Swapping residues in a nanobody against ribosomal protein L9

The starting design was a 121-residue nanobody modelled against 50S ribosomal protein L9 from Bacilli. It sat with its CDR3 loop against the first helix of the target sequence and a nearby loop. All structures and outcomes here came from computer prediction, and real binding may differ.

Target sequence: MAKAERLKATLEAVTVELKAKVGADGRVFGSVSSKQVVQGLEKQAGIKIDKRKMTMDPIRSLGVTKVPVKLHHDVEAIFNVHVSEEK

Starting binder: QVQLVESGGRLVQTGGSLRLSCAASGDTSSVNEVGWFRQAPGKEREFVAAINWSDGSSYYADSVAGRFTISRDNAKNTVALQMNSLKPEDTAIYYCAALVEVLGIYFFDYWGQGTQVTVSS

Predicted structure:
Amino acid sequence: MAKAERLKATLEAVTVELKAKVGADGRVFGSVSSKQVVQGLEKQAGIKIDKRKMTMDPIRSLGVTKVPVKLHHDVEAIFNVHVSEEK
Amino acid sequence: QVQLVESGGRLVQTGGSLRLSCAASGDTSSVNEVGWFRQAPGKEREFVAAINWSDGSSYYADSVAGRFTISRDNAKNTVALQMNSLKPEDTAIYYCAALVEVLGIYFFDYWGQGTQVTVSS
């Protein structure tokens, strides 16, 4: 219980910073995938997670997306992903 | 519970070398990796290096790759960070941290008190 609470607190303090190229319409080329988010979480926050624990659609716009992570039955943590424009 | 104690931080000249040590005690059976983080004044804590407790594989932040070497001595439950070619930018409090698994997720749950490294010009 205390370990899960510390993990939840650690995750909820995280914003993963990712960059993506945008098209002429301002939308992200392709998308930002859960694989990219997992890689960012590991590199930037030192948290290693299976992408199947996250509930997210591919991200197709700039800005902040909230990503729920299933920690335990009836327990989840939500961290932020901030996608900004890559020049 | 895991306790981590850093030692070896001190004042050194630019271009010098320094070796930090981290002693782990308590129930280390759950520890997957031991790593080093650092925090300079006015900056966020950043990752430096980590080593896998069981197989000895290691990885480094780009800013220290080629200059720092992390190593382990499992018989003594210690991890060392050899820091060469030190720059003023390496000035920080260096923290030892242990990566554990909770609910299939790995994160640094245990932290030492830190040891000050100061690199003068």
């Amino acid at each position: 219980m205390a370990k899960a609470e510390r993990l939840k607190a650690t995750l909820e303090a995280v914003t993963v910073e990712l960059k993506a190229k945008v098209g002429a319409d301002g939308r992200v080329f392709g998308s930002v995938s859960s694989k990219q988010v997992v890689q960012g979480l590991e590199k930037q926050a030192g948290i290693k997670i299976d992408k199947r624990k996250m509930t997210m659609d591919p991200i197709r716009s700039l800005g902040v997306t909230k990503v729920p992570v299933k920690l335990h039955h009836d327990v989840e943590a939500i961290f932020n992903v901030h996608v900004s424009e890559e020049k | 519970q895991v306790q981590l104690v850093e030692s070896g931080g001190r004042l050194v000249q630019t271009g010098g070398s320094l070796r930090l040590s981290c002693a782990a005690s308590g129930d280390t059976s759950s520890v997957n990796e031991v790593g080093w983080f650092r925090q300079a004044p006015g900056k966020e804590r950043e990752f430096v290096a980590a080593i896998n407790w069981s197989d000895g594989s290691s990885y480094y932040a780009d800013s220290v790759a080629g200059r720092f070497t992390i190593s382990r001595d499992n018989a003594k439950n210690t991890v060392a960070l050899q820091m060469n070619s030190l720059k003023p930018e390496d000035t920080a409090i260096y923290y030892c941290a242990a990566l554990v698994e909770v609910l299939g997720i790995y994160f640094f749950d245990y932290w030492g008190q830190g040891t000050q490294v100061t690199v003068s010009s």

Numbering is sequential along each chain and follows no antibody scheme. The binder's Val102, Ile105 and Phe107 gathered around target Leu7, while Leu103 reached target Leu71 and His72. Binder Asp109 formed a salt bridge with target Arg6, and Glu33 in CDR1 formed another with target Lys48. Each round made swaps in the parent, meaning the best binder so far.

Round 1 tried Leu103→Lys + Phe107→Pro + Tyr110→His, and predicted binding was sharply down. In the parent, Leu103 had a backbone hydrogen bond to target Lys53, and Phe107 lay against target Arg6, Leu7 and Thr10. The variant could not be placed reliably. Adding charge at a hydrophobic contact or replacing a ring with proline could each do harm, but the swaps were not separated.

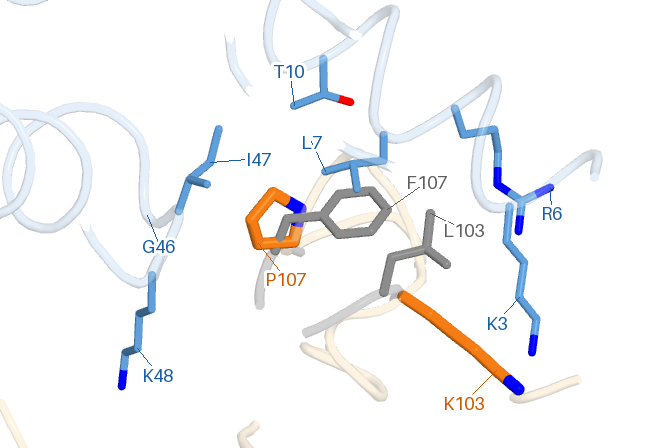
Phe107→Pro and Leu103→Lys are laid onto the parent's pose near target Arg6, Leu7 and Thr10, with old side chains gray, new ones orange and target residues blue. Throughout, dashed lines are the polar contacts of just the one model drawn; some don't hold up in repeat predictions, and the text doesn't count them.

Carrying Gly104→Lys + Phe108→Gly, the round 2 design was predicted to be a far weaker binder than the parent. Gly104 had grazed target Lys48 and Lys53, and Phe108 had covered target Gly46. No dependable pose emerged. A lysine beside two target lysines may have been repelled, and glycine left no side chain to cover the loop.

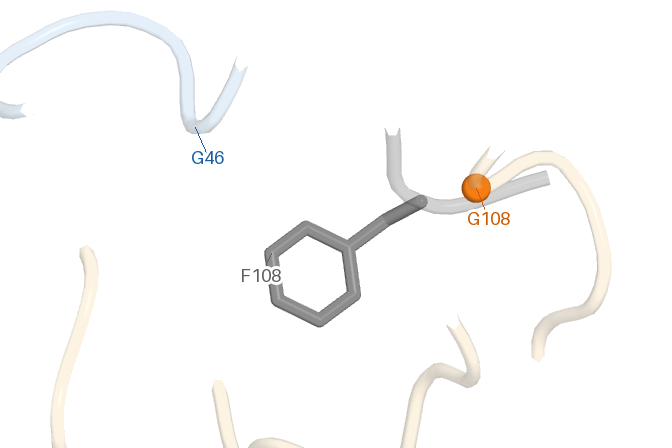
Phe108→Gly is overlaid on the parent's pose beside target Gly46.

When Tyr110→Val was made in round 3, modelled binding went up. The tyrosine, at the end of CDR3, had only brushed target Lys3 and Arg6. Valine made no lasting contact, and binder Leu103 lost its packing with target His72, so the contacts did not explain the gain. This design became the parent.

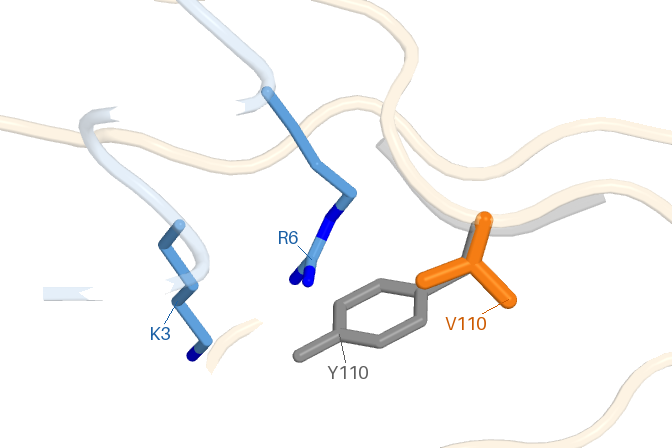
Tyr110→Val is shown with target Lys3 and Arg6.

Following Val102→Phe in round 4, the binder was expected to bind about as strongly as before. Valine had touched target Lys3, Ala4 and Leu7. The ring kept Lys3 and Ala4 but missed Leu7, and binder Phe107 came off target Arg6. Extra bulk apparently bought nothing here, and the parent stayed.

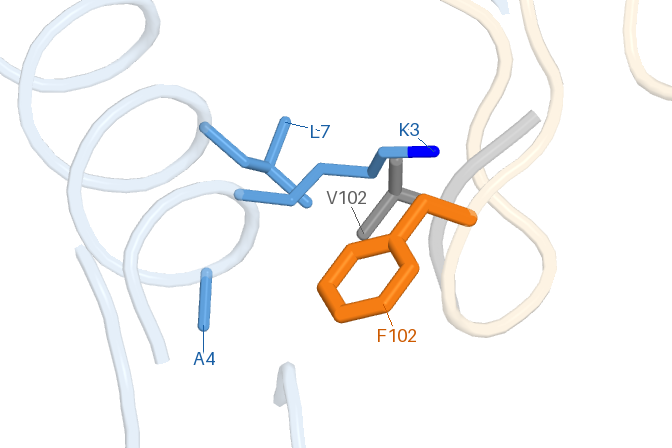
Val102→Phe is shown with target Lys3, Ala4 and Leu7.

In silico, Glu33→Arg + Tyr106→Thr lowered affinity greatly in round 5. Both original residues had held target Lys48, Glu33 by charge and Tyr106 in CDR3 by packing and a hydrogen bond between backbones. The variant had no trustworthy pose. Reversing the charge while removing the ring plausibly left that lysine poorly accommodated.

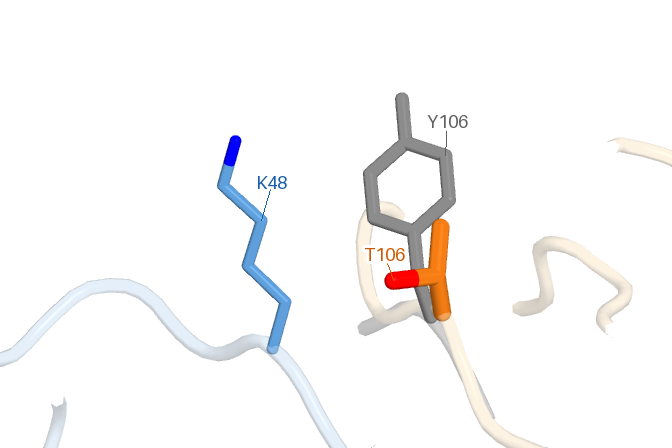
Tyr106→Thr is shown beside target Lys48.

With Tyr106→His + Phe107→Leu in round 6, the binder's predicted hold loosened drastically. These neighbouring rings had rested on target Lys48 and the first helix, respectively. Smaller replacements may have covered those surfaces less well, though the modelled complex was too uncertain to show it.

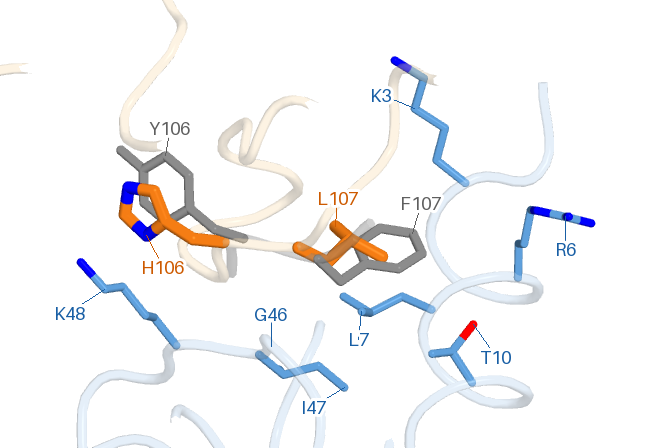
Phe107→Leu and Tyr106→His appear with target Arg6, Leu7, Thr10 and Lys48.

For Phe107→Tyr + Phe108→Leu in round 7, the computed call was that binding fell steeply. The phenylalanines had lain on the target's first helix and Gly46, and the variant found no convincing placement. Burying a new hydroxyl could be costly, as could losing a flat ring over the target's glycine.

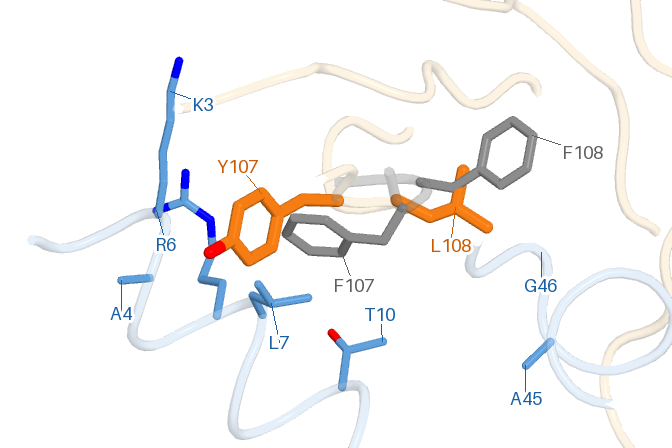
Phe107→Tyr and Phe108→Leu are superimposed on the parent's pose near target Leu7, Thr10 and Gly46.

Carrying Glu33→Arg + Tyr59→Trp + Val102→Phe, the round 8 design was modelled as a much weaker binder. Arg33 gained a salt bridge with target Glu42 but sat near the like charge of target Lys48. In CDR2, Trp59 lost tyrosine's faint contact with that lysine, and binder Leu99 came off it too. Phe102 behaved as in round 4. Since that swap alone had been neutral, poorer surroundings for target Lys48 seemed the likelier cause.

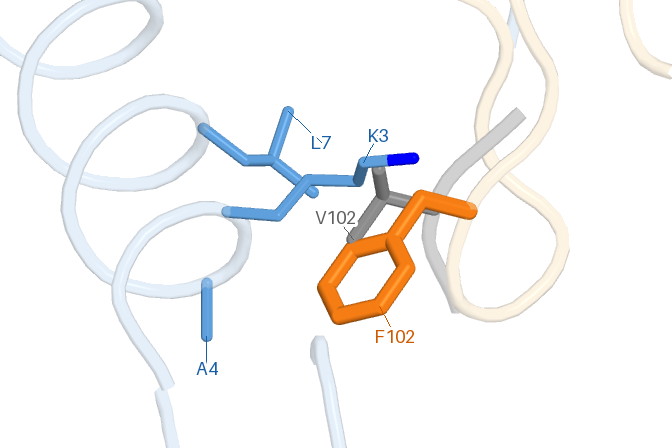
Val102→Phe is drawn against target Lys3, Ala4 and Leu7.

When Tyr106→Thr was made alone in round 9, predicted binding dropped a long way. Threonine kept the backbone hydrogen bond with target Lys48, but neither it nor binder Leu99 packed against that residue. A new contact between binder Phe107 and target Ile47 did not compensate. In this parent, the backbone bond apparently needed side-chain packing around it.

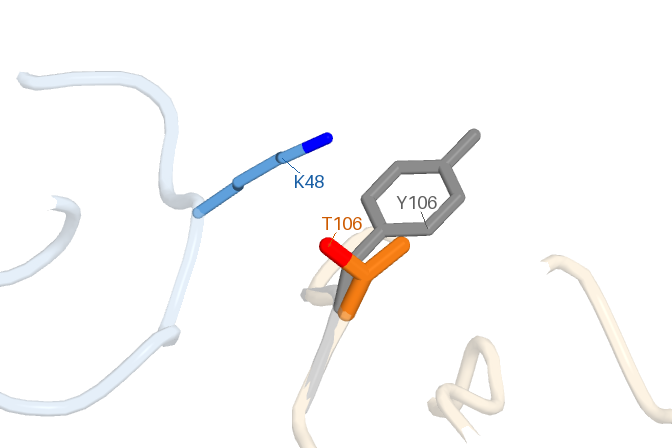
Tyr106→Thr is drawn next to target Lys48.

Following Leu99→Gly + Val102→Phe + Tyr106→Thr in round 10, the binder was predicted to bind more strongly. Gly99 gave up leucine's contact with target Lys48, while Thr106 now both packed against that lysine and kept the backbone bond. Phe102 touched target Lys3 and Ala4. The binder's framework also joined in, with Phe37 on target Ala45 and Phe47 on target Lys43 and Gln44.

On their own, Val102→Phe had been neutral and Tyr106→Thr very harmful. Removing the leucine may have let the binder settle differently, but Leu99→Gly was never tried alone. All three swaps were carried forward.

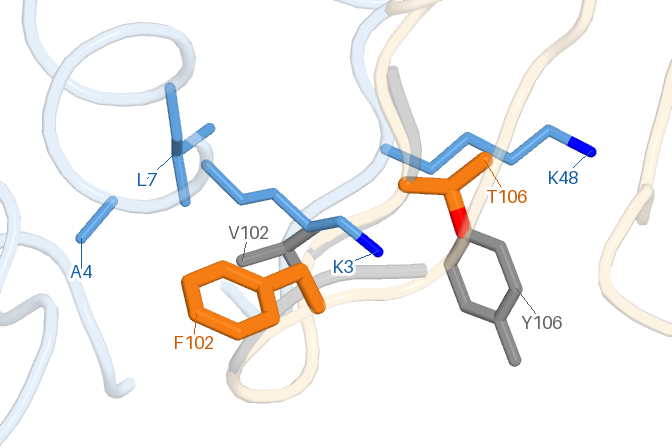
Val102→Phe and Tyr106→Thr appear with target Lys3, Ala4, Leu7 and Lys48.

In round 11, Ile105→Trp + Phe107→Tyr lowered the computed affinity. Ile105 had touched target Leu7, Ile49 and Lys53, whereas tryptophan spread over a wider hydrophobic patch including target Leu11, Met54, Val69 and Leu71. However, Tyr107 lost target Lys3 and Arg6, and binder Leu103 lost its backbone bond to target Lys53. The larger side chains may have displaced useful contacts, and neither was kept.

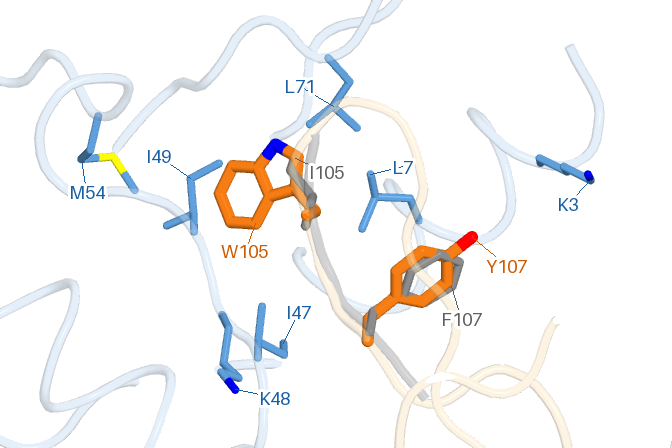
Ile105→Trp and Phe107→Tyr are shown among target Lys3, Leu7, Ile49, Met54 and Leu71.

With Glu33→Arg + Tyr59→Trp in round 12, the modelled hold tightened. Glu33 had paired with target Lys48, and Tyr59 had rested on target Glu42 and Lys48, yet neither replacement kept a stable contact. The pose shifted instead. Binder Ser30 gained a backbone hydrogen bond to target Arg6, binder Phe37 reached target Gly46, and binder Glu44 met target Glu17. Binder Phe47 stopped packing against target Lys43, Gln44 and Ala45.

The same pair had been part of the loss in round 8, so its benefit probably depended on the altered CDR3 permitting this shift. Both swaps entered the parent.

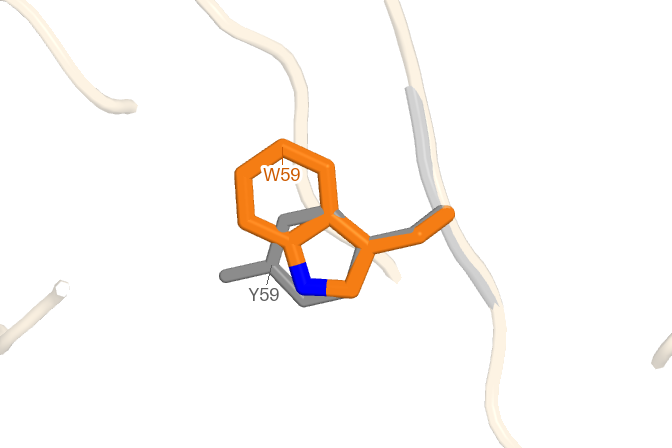
Tyr59→Trp is shown with the old binder laid onto the new pose.

The prediction for Val100→Pro + Ile105→Phe + Asp109→Val in round 13 was that binding fell heavily. Val100 had leaned on target Lys3 and Arg6, Ile105 had touched target Leu7 and Leu71, and Asp109 had paired with target Arg6. No reliable pose remained. The lost charge, a backbone constrained by proline and crowding by the ring were all possible causes.

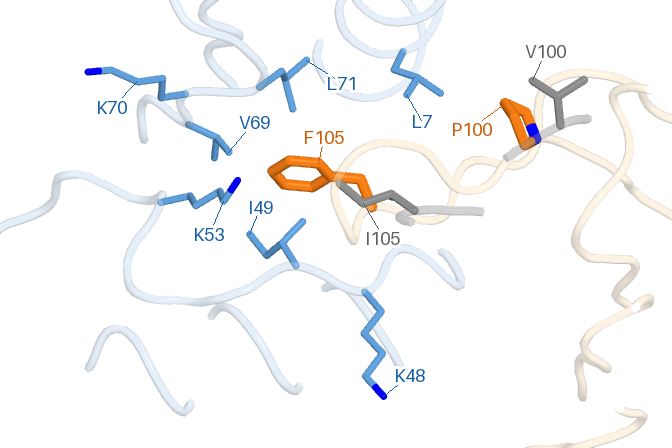
Ile105→Phe and Val100→Pro appear with target Leu7, Ile49, Lys53 and Leu71.

Carrying only Asp109→Asn, the round 14 design was expected to be a far weaker binder than the parent. Asparagine is about the size of aspartate but neutral, so it cannot form the salt bridge with target Arg6. This small change left the placement uncertain, suggesting that the charge itself mattered.

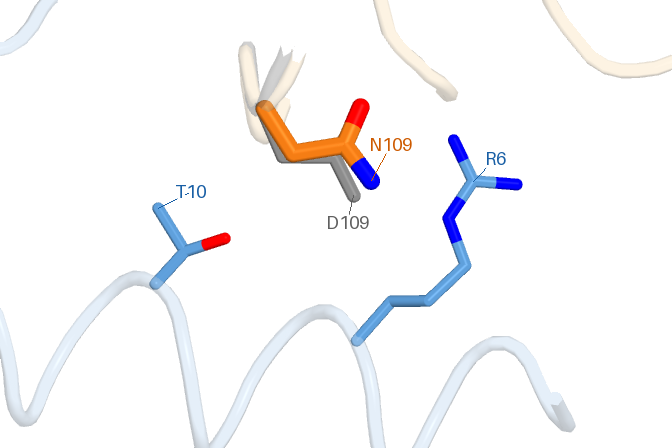
Asp109→Asn is overlaid on the parent's pose near target Arg6 and Thr10.

When Val100→Asp + Glu101→Tyr + Phe107→Arg was made in round 15, computed binding went far down. Val100 had packed against target Lys3 and Arg6, Glu101 had skimmed target Lys3, and Phe107 had covered target Arg6, Leu7, Thr10 and Ile47. The variant gave no credible pose, perhaps because charged groups had replaced nonpolar packing. Even basic target residues offer carbon chains that can suit a hydrophobic partner.

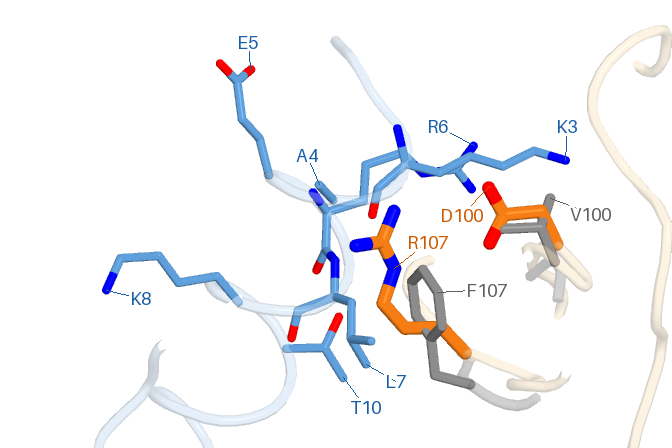
Phe107→Arg and Val100→Asp are laid onto the parent's pose by target Lys3, Arg6, Leu7 and Thr10.

Following Phe102→Val + Thr106→Tyr in round 16, the binder was predicted to bind much more weakly. Both swaps restored starting residues. Val102 regained target Leu7 but lost target Val75, and Tyr106, like the threonine, only grazed the target loop. Binder Val100 lost target Lys3, and binder Ile105 traded target Leu71 for Ile49. The original pair seemed ill suited to the shifted pose.

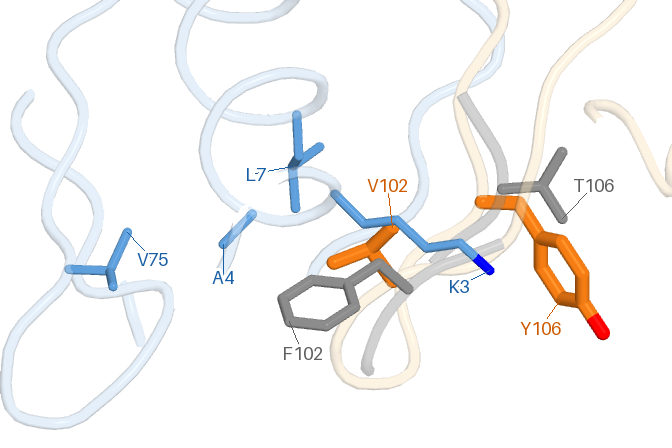
Phe102→Val and Thr106→Tyr are shown with target Lys3, Ala4, Leu7 and Val75.

In silico, Ser30→Trp cut affinity severely in round 17. The backbone hydrogen bond from this CDR1 position to target Arg6 disappeared, and tryptophan found no steady partner. The pose moved, returning binder Phe47 to target Lys43, Gln44 and Ala45, while binder Phe37 left target Ala45 and Gly46 and binder Glu44 left target Glu17. The bulky ring probably did not fit the parent's arrangement.

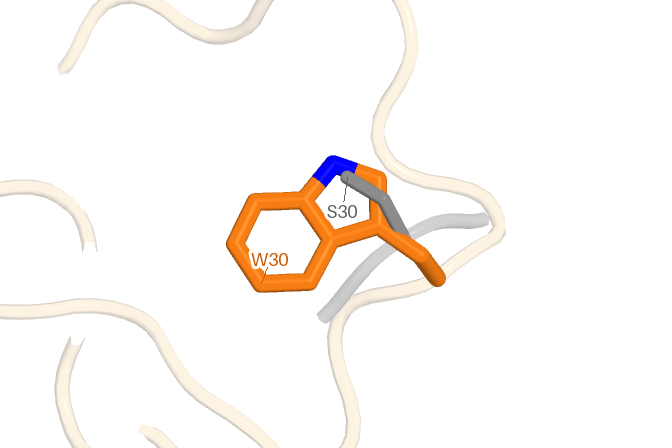
Ser30→Trp is shown with the old binder superimposed on the new pose.

The best design overall was the one from round 12, carrying Glu33→Arg + Tyr59→Trp + Leu99→Gly + Val102→Phe + Tyr106→Thr + Tyr110→Val. It was predicted to bind far better than the start, with a confidently modelled interface.

Final binder: QVQLVESGGRLVQTGGSLRLSCAASGDTSSVNRVGWFRQAPGKEREFVAAINWSDGSSWYADSVAGRFTISRDNAKNTVALQMNSLKPEDTAIYYCAAGVEFLGITFFDVWGQGTQVTVSS

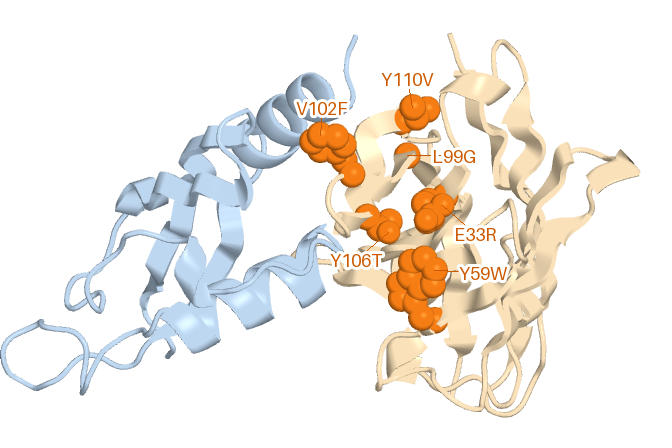
The whole final complex is shown with the target pale blue, the binder pale orange and side chains that differ from the start as orange spheres.

Against this target, the predictions favored a hydrophobic CDR3 spanning the first helix and the nearby strand residues. Binder Val100 and Phe102 covered target Lys3, Leu103 met target His72, and Ile105 and Phe107 flanked target Leu7. The clearest single preferences in the binder were a negative charge at 109 and a small residue at 30, both engaging target Arg6. Framework Phe37 and Phe47 added packing around target Gly46, with Phe47 also making a backbone hydrogen bond to target Lys43, and framework Glu44 rested on target Glu17 and Gln44.

The predictions argued against neutralizing binder Asp109 or putting a bulky ring at 30. Every variant that replaced Phe107 or Phe108 also fared worse, though always alongside other swaps. Binder Gly99, Phe102 and Thr106 were favored as a set, and Arg33 with Trp59 only once that set was present, so those positions are best judged together and in the pose they produce.